Mutational analysis of an antibody Fv against Peptidase M15

Target, Peptidase M15: MNPKLLTMLDELREVYGHPIKITSSYRSPDHPIEAAKSSPGEHAHGAAVDIVSDSGGKTFRLVKAAIQVGFQRIGISRKKGFIHLGIGYPGAPDKTIWTY

Starting Fv, numbered sequentially along each chain: VH: EVQLQESGPSLVKPSQTLSLTCSVTGDSVTRYLQSWIRKFPGNKLEYMGYIDTEGDTYYHPSLKSRISITRDTSKNQYYLQLNSVTTEDTATYYCASRRSPVWGAGTTVTVSS VL: DIVLTQSPATLSVTPGDSVSLSCRASQSVNDYLHWYQQKSHESPRLLIKYASRSVSGIPSRFSGSGSGTDFTLSINSVETEDFGMYFCQQDDSDPWTFGGGTKLEIK

The two are predicted to dock like this:
Amino acid sequence: MNPKLLTMLDELREVYGHPIKITSSYRSPDHPIEAAKSSPGEHAHGAAVDIVSDSGGKTFRLVKAAIQVGFQRIGISRKKGFIHLGIGYPGAPDKTIWTY
Amino acid sequence: EVQLQESGPSLVKPSQTLSLTCSVTGDSVTRYLQSWIRKFPGNKLEYMGYIDTEGDTYYHPSLKSRISITRDTSKNQYYLQLNSVTTEDTATYYCASRRSPVWGAGTTVTVSS
Amino acid sequence: DIVLTQSPATLSVTPGDSVSLSCRASQSVNDYLHWYQQKSHESPRLLIKYASRSVSGIPSRFSGSGSGTDFTLSINSVETEDFGMYFCQQDDSDPWTFGGGTKLEIK
Repeated sequence: MNPKLLTMLDELREVYGHPIKITSSYRSPDHPIEAAKSSPGEHAHGAAVDIVSDSGGKTFRLVKAAIQVGFQRIGISRKKGFIHLGIGYPGAPDKTIWTY
Repeated sequence: EVQLQESGPSLVKPSQTLSLTCSVTGDSVTRYLQSWIRKFPGNKLEYMGYIDTEGDTYYHPSLKSRISITRDTSKNQYYLQLNSVTTEDTATYYCASRRSPVWGAGTTVTVSS
Repeated sequence: DIVLTQSPATLSVTPGDSVSLSCRASQSVNDYLHWYQQKSHESPRLLIKYASRSVSGIPSRFSGSGSGTDFTLSINSVETEDFGMYFCQQDDSDPWTFGGGTKLEIK
């Protein structure tokens, strides 16, 4: 896991204040999901974490805290109940939010 | 550089309300979850409750009927009110912030006639 | 409430000894287990966060291990300044709770 991501996760835990449940952080390029891609994603670069976010209120607080901490890439899945928080890597768009 | 300091009375009579203030310097009181903790004689620590960044509160179930935690963003302070105190509420009271975290120095409150 | 059981209640050691302090949770707290030191007339001082994460300004002789329900604080080569009370604390579930403490004293 990227050392910058670890530091930012510590800050996120402090700013958010409530427990954070991480569902995905690092995926090897050899991991079945990443190996099926034409190139490794943000998780394969050790530059992202997925966090359980199973209500609108929790998502609001997590996104607010994530922006405050400086996460550059935020993916939201209301259906699957998680958010993706990324610090970016060369070639990835930054300061972006998307939905799945 | 965040600092917390408790203030309030050191002596409160039974059945009265204990009111304490936590003054926060070095950052906004709304930036982190803020809590109140007390240490009883005999070294037992108890989280009393907290107010989060959105202003939502949580209180320990044993205290819920008589505790209130509030804040004033313009003064950069947050507060503890504990109603109907008894001698069992004699303790050292700490305020604490989730940043780092940081604890105040504590204030000893004695409940006695 | 999640009960945190610390053992031993008192641990007497000679400076230079290495020791381990135990904290056991009544149900899983994942890695939301933190270790504090409290000396007389001082506020609690965070030593280890999230079971095993180091804290800036804390001597490297302090380390933590464990996850779920069983946690250990290790002190490698105890120094005279290390005596005092040690508490584990969980913030995984409300209400957040502390263990009963271990007193570390110089033999």

All structures and binding outcomes described here were computed, and none was measured.

Mutant 1. Light D92P replaced a CDR-L3 aspartate that grazed target P19. The mutant was a poorer predicted binder than the starting design and was dropped. It could not be placed reliably on the target. With so little contact to lose, proline's restriction of the loop backbone was a plausible cause.

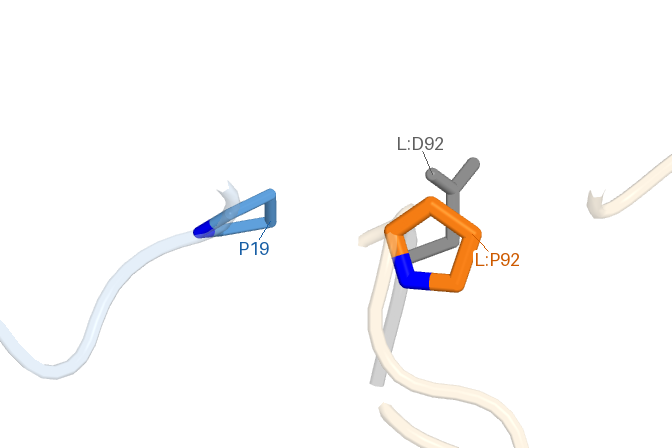
Light D92P near target P19, overlaid on the earlier design's pose, with the old side chain gray, the new one orange and target residues blue. Dashes in these pictures mark polar contacts in a single prediction; a bond that most other predictions lack is treated as absent in the text.

Mutant 2. Heavy R98L changed a CDR-H3 arginine that lay against target G17 and hydrogen-bonded to its backbone. Computed binding went down sharply, and the starting design stayed. The binding geometry was uncertain, but a leucine side chain cannot donate that hydrogen bond, which may have contributed.

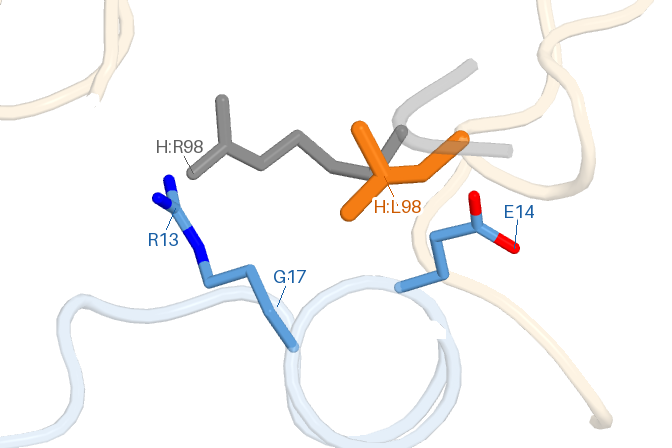
Heavy R98L with target R13, E14 and G17.

Mutant 3. Heavy L33T shortened a CDR-H1 residue that rested on target G17. It came out behind in the prediction and was discarded. No dependable complex emerged. Because glycine has no side chain, the binder may have needed leucine's reach to cover it.

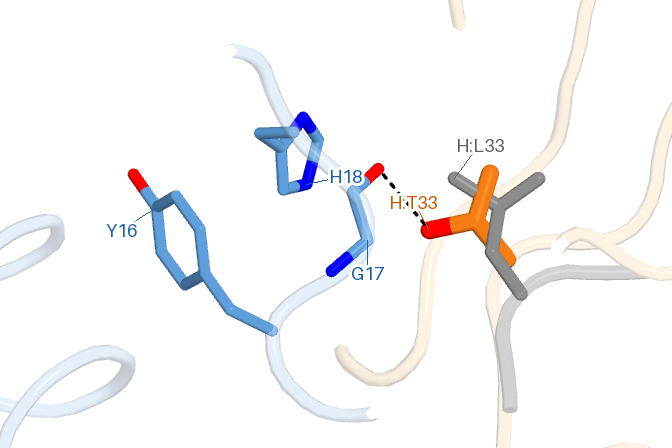
Heavy L33T with target Y16, G17 and H18.

Mutant 4. Heavy D52E lengthened a CDR-H2 aspartate that hydrogen-bonded to target H18 and formed a salt bridge with target R61. Computed binding was essentially unchanged, and D52 was retained. The glutamate kept the H18 bond and packed against that residue, while heavy T53 gained a hydrogen bond to target K64. These gains apparently offset the loss of the salt bridge and of heavy L33's contact with target G17.

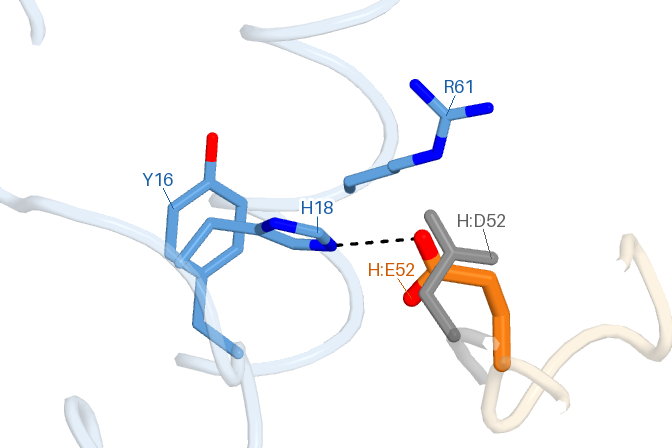
Heavy D52E with target Y16, H18 and R61.

Mutant 5. Heavy R31I + heavy S100T altered an arginine that brushed target V15 and Q68, and a serine whose backbone hydrogen-bonded to target E14. The pair was far inferior by the score and was rejected. Its pose was unresolved. Branching next to the backbone could have disturbed either loop, but the two effects were inseparable.

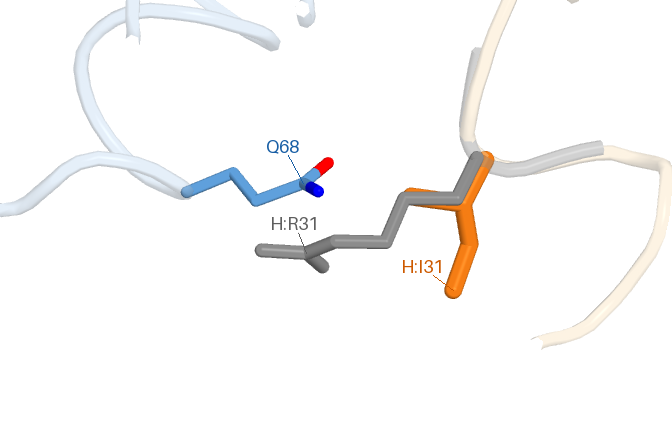
Heavy R31I with target Q68.

Mutant 6. Heavy Y32E + heavy D56L replaced a tyrosine lying over target E14 and V15, and an aspartate paired with target R61. This was a much poorer predicted binder, and neither mutation was kept. No trustworthy pose was obtained. An acid placed near target E14, the loss of a partner for target R61, or both could have been responsible.

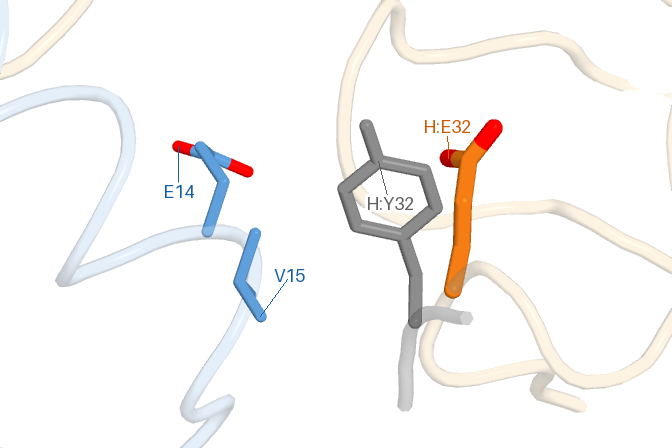
Heavy Y32E with target E14 and V15.

Mutant 7. Heavy R98L + light Y32F changed the arginine bonded to target G17 together with a CDR-L1 tyrosine that covered target P19 and I20 and hydrogen-bonded to the I20 backbone. The mutant fell far behind in the prediction and was set aside. Its placement was uncertain. Heavy R98L alone had caused a large drop, so the effect of removing the tyrosine hydroxyl could not be judged.

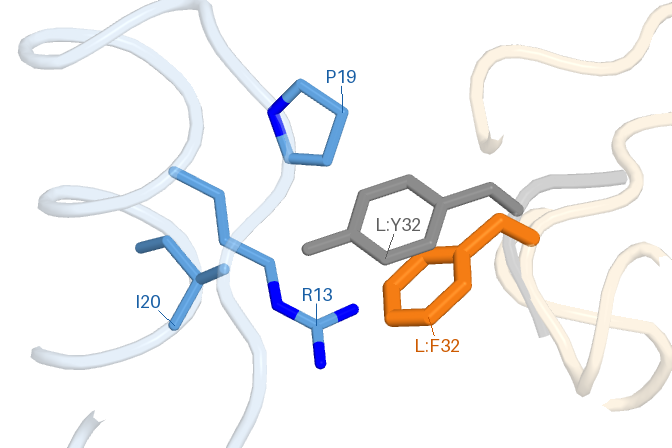
Light Y32F with target R13, P19 and I20, overlaid on the earlier design's pose.

Mutant 8. Light K49T replaced a framework lysine in marginal contact with target D10. Computed binding went down, so the lysine stayed. The model gave no reliable arrangement, although a long, positive side chain probably suited the nearby acids, target D10 and E14.

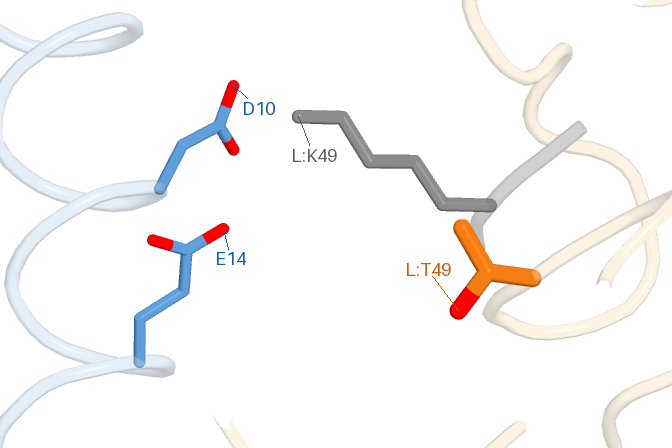
Light K49T with target D10 and E14.

Mutant 9. Light Y32L removed the ring that covered target P19 and I20. The mutant was about level with the starting design by the score and was not adopted. Leucine only skimmed target R13, but heavy L33 and D52 gained packing against target H18, and heavy Y50 hydrogen-bonded to it. A closer heavy-chain fit seemed to compensate for the lost light-chain contacts.

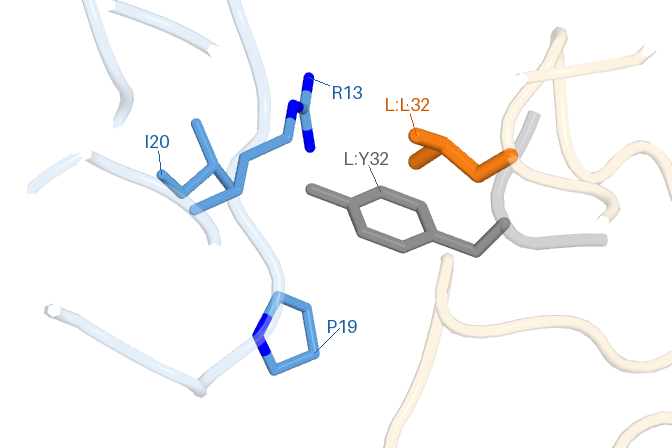
Light Y32L with target R13, P19 and I20.

Mutant 10. Heavy S100I + light R53K changed the serine whose backbone bonded to target E14 and a CDR-L2 arginine salt-bridged to target D10. The pair was a far poorer predicted binder and was discarded. No convincing pose resulted. Isoleucine may have crowded CDR-H3, or lysine may have paired less well with target D10; neither was tested alone.

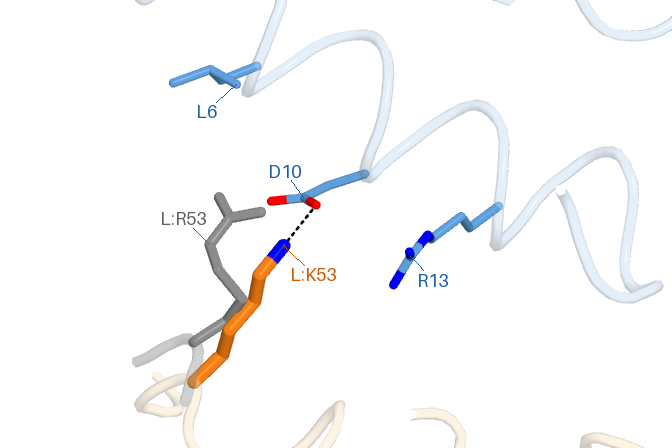
Light R53K with target L6, D10 and R13.

Mutant 11. Heavy T53A + heavy E54D shortened two CDR-H2 residues. The threonine had lightly contacted target V15, while the glutamate had packed against target F60 and R61 and paired with target K64. The mutant was inferior by the score and was dropped. Its geometry was undetermined. Aspartate may have fallen short of target K64, though the alanine could also have mattered.

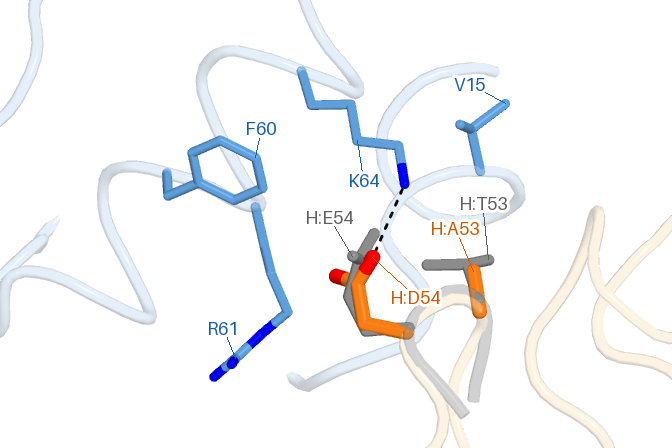
Heavy T53A + heavy E54D with target V15, F60, R61 and K64.

Mutant 12. Light Y32W + light W96R replaced the tyrosine over target P19 and I20 and a CDR-L3 tryptophan that just reached target G17. The pair came out ahead in the prediction and became the best design so far. Light W32 spread across target R13, H18, P19 and I20, without tyrosine's hydrogen bond. Light R96 hydrogen-bonded to target H18 and the G17 backbone, while heavy R98 lost its own bond to G17. Broader packing or the new polar contacts could have produced the gain.

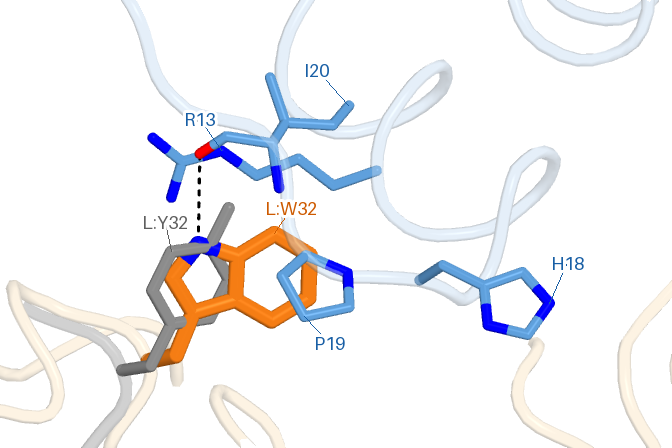
Light Y32W with target R13, H18, P19 and I20.

Mutant 13. Heavy R98S + light K49N removed two basic side chains, the arginine now only grazing target R13, E14 and G17, and the lysine grazing E14. Computed binding went down relative to mutant 12, which remained the best design so far. The serine hydrogen-bonded to the target E14 backbone, and heavy L33 gained contact with target H18. However, the asparagine made no stable contact, and light D31 lost its salt bridge to target R13. That loss, or reduced positive charge near target E14, may have outweighed the gains.

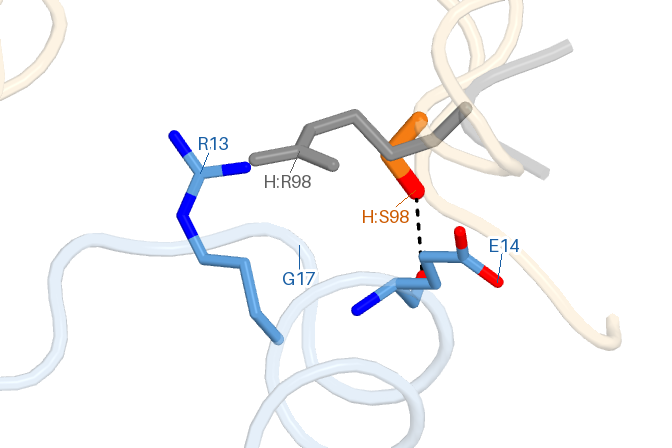
Heavy R98S with target R13, E14 and G17.

Mutant 14. Light Y50F removed the hydroxyl from a CDR-L2 tyrosine that leaned on target R13. The mutant was a better predicted binder and was carried forward with light W32 and R96. Phenylalanine packed against target D10, R13 and E14, and light R53 added packing against D10. Without the hydroxyl, the ring probably settled more closely onto the nonpolar parts of these helix side chains.

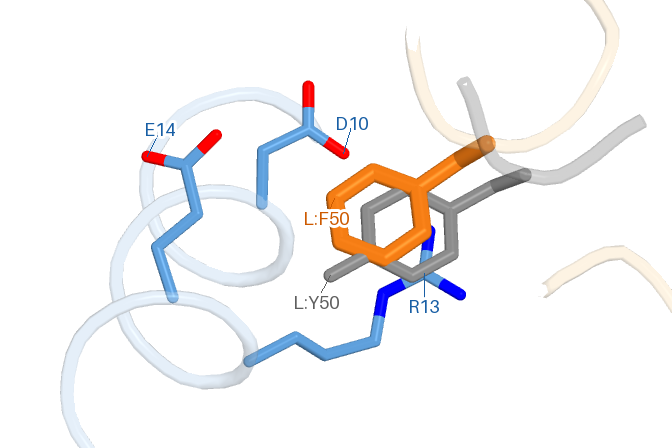
Light Y50F with target D10, R13 and E14.

Mutant 15. Heavy R99T changed a CDR-H3 arginine with no persistent target contact. It was far inferior to mutant 14 by the score, and the arginine stayed. Threonine made faint contact with target E14, while heavy Y32 lost its packing there. These small shifts did not explain so large a drop; the arginine may have supported the loop's shape or the local charge balance.

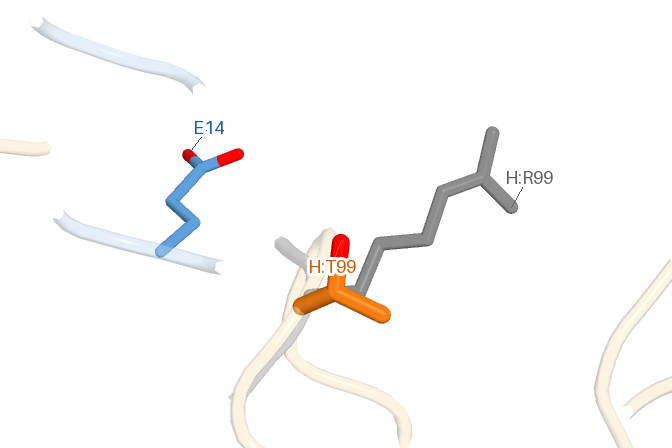
Heavy R99T with target E14.

Mutant 16. Light D31S removed the CDR-L1 aspartate paired with target R13. Computed binding went down steeply, and the mutation was rejected. Serine made no lasting contact, light W32 lost its packing on target H18 and P19, and heavy R98 lay close to the like-charged target R13. Heavy L33 and Y50 gained contacts with target H18, evidently too little to compensate. The aspartate likely both anchored R13 and offset its charge.

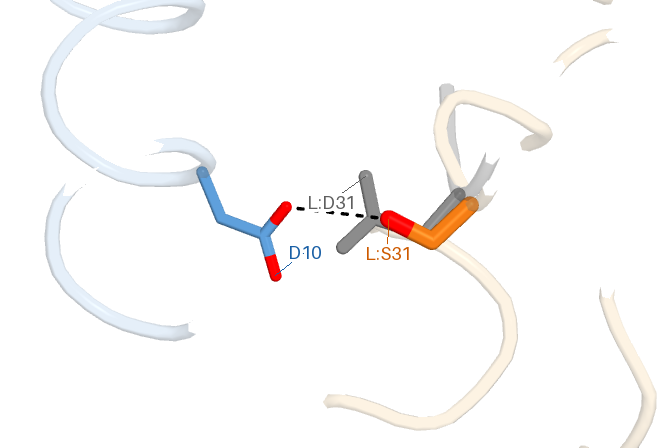
Light D31S near target D10, with the old binder overlaid on the new pose.

Mutant 17. Light W32Y restored the original residue in place of the tryptophan then resting on target R13, H18 and P19. It was superior to mutant 14 by the score and became the best design so far. Tyrosine gave up the H18 contact, kept the other two and regained the hydrogen bond to the target I20 backbone. That bond was apparently worth more than the larger ring, suggesting that light W96R had driven the gain in mutant 12.

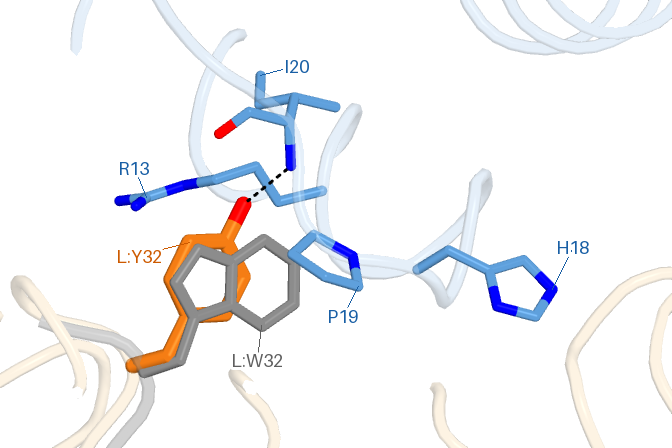
Light W32Y with target R13, H18, P19 and I20.

Mutant 18. Light D92N neutralized the aspartate at the edge of target P19. Predicted binding stayed about the same, and D92 was retained. Asparagine made the same slight contact, so the charge seemed unimportant, consistent with a backbone effect for proline in mutant 1.

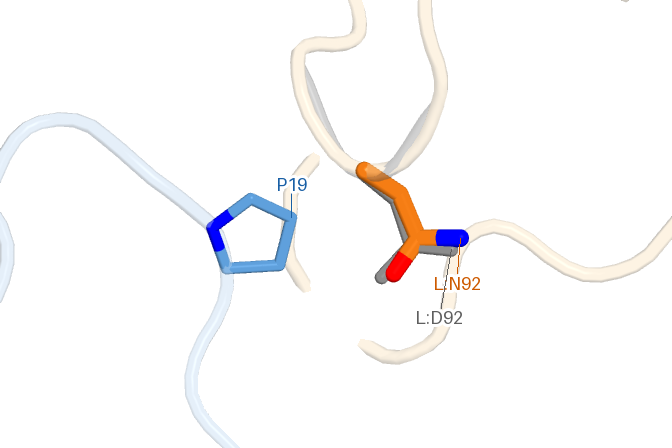
Light D92N with target P19.

The best design overall was mutant 17, which differed from the start only by light Y50F + light W96R. It was a far better predicted binder than the starting design, with a confidently modelled interface.

Final Fv: VH: EVQLQESGPSLVKPSQTLSLTCSVTGDSVTRYLQSWIRKFPGNKLEYMGYIDTEGDTYYHPSLKSRISITRDTSKNQYYLQLNSVTTEDTATYYCASRRSPVWGAGTTVTVSS VL: DIVLTQSPATLSVTPGDSVSLSCRASQSVNDYLHWYQQKSHESPRLLIKFASRSVSGIPSRFSGSGSGTDFTLSINSVETEDFGMYFCQQDDSDPRTFGGGTKLEIK

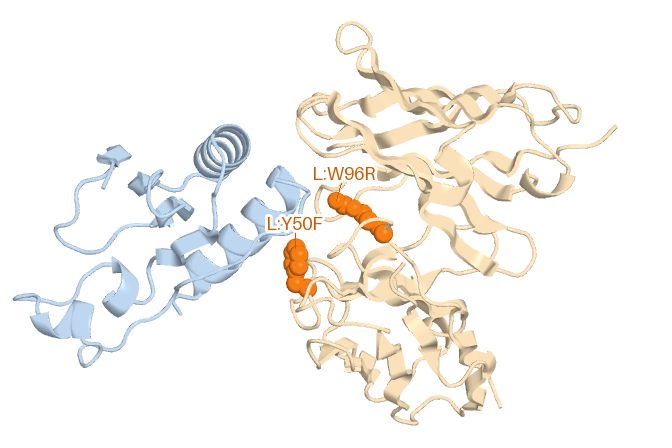
The whole final complex, with the target pale blue, the binder pale orange and the side chains that differ from the start as orange spheres.

On the helix bearing target D10, R13 and E14, the predictions favored complementary charges around a nonpolar ring: light D31 for R13, light R53 for D10, light K49 for E14, and light F50 against all three. Heavy Y32 covered target E14 and V15. The adjoining target loop was best served by packing from heavy L33 and Y50 and by hydrogen bonds from light R96 to the G17 backbone, light Y32 to the I20 backbone and heavy D52 to H18. Target R61 and K64 were matched by the acids at heavy 52, 54 and 56.

The predictions argued against removing the acid at light 31 or the basic residues at light 49 and heavy 98 and 99, even where direct contact was slight. They also disfavored threonine at heavy 33, proline at light 92 and, less certainly because they were only tested in pairs, branched residues at heavy 100.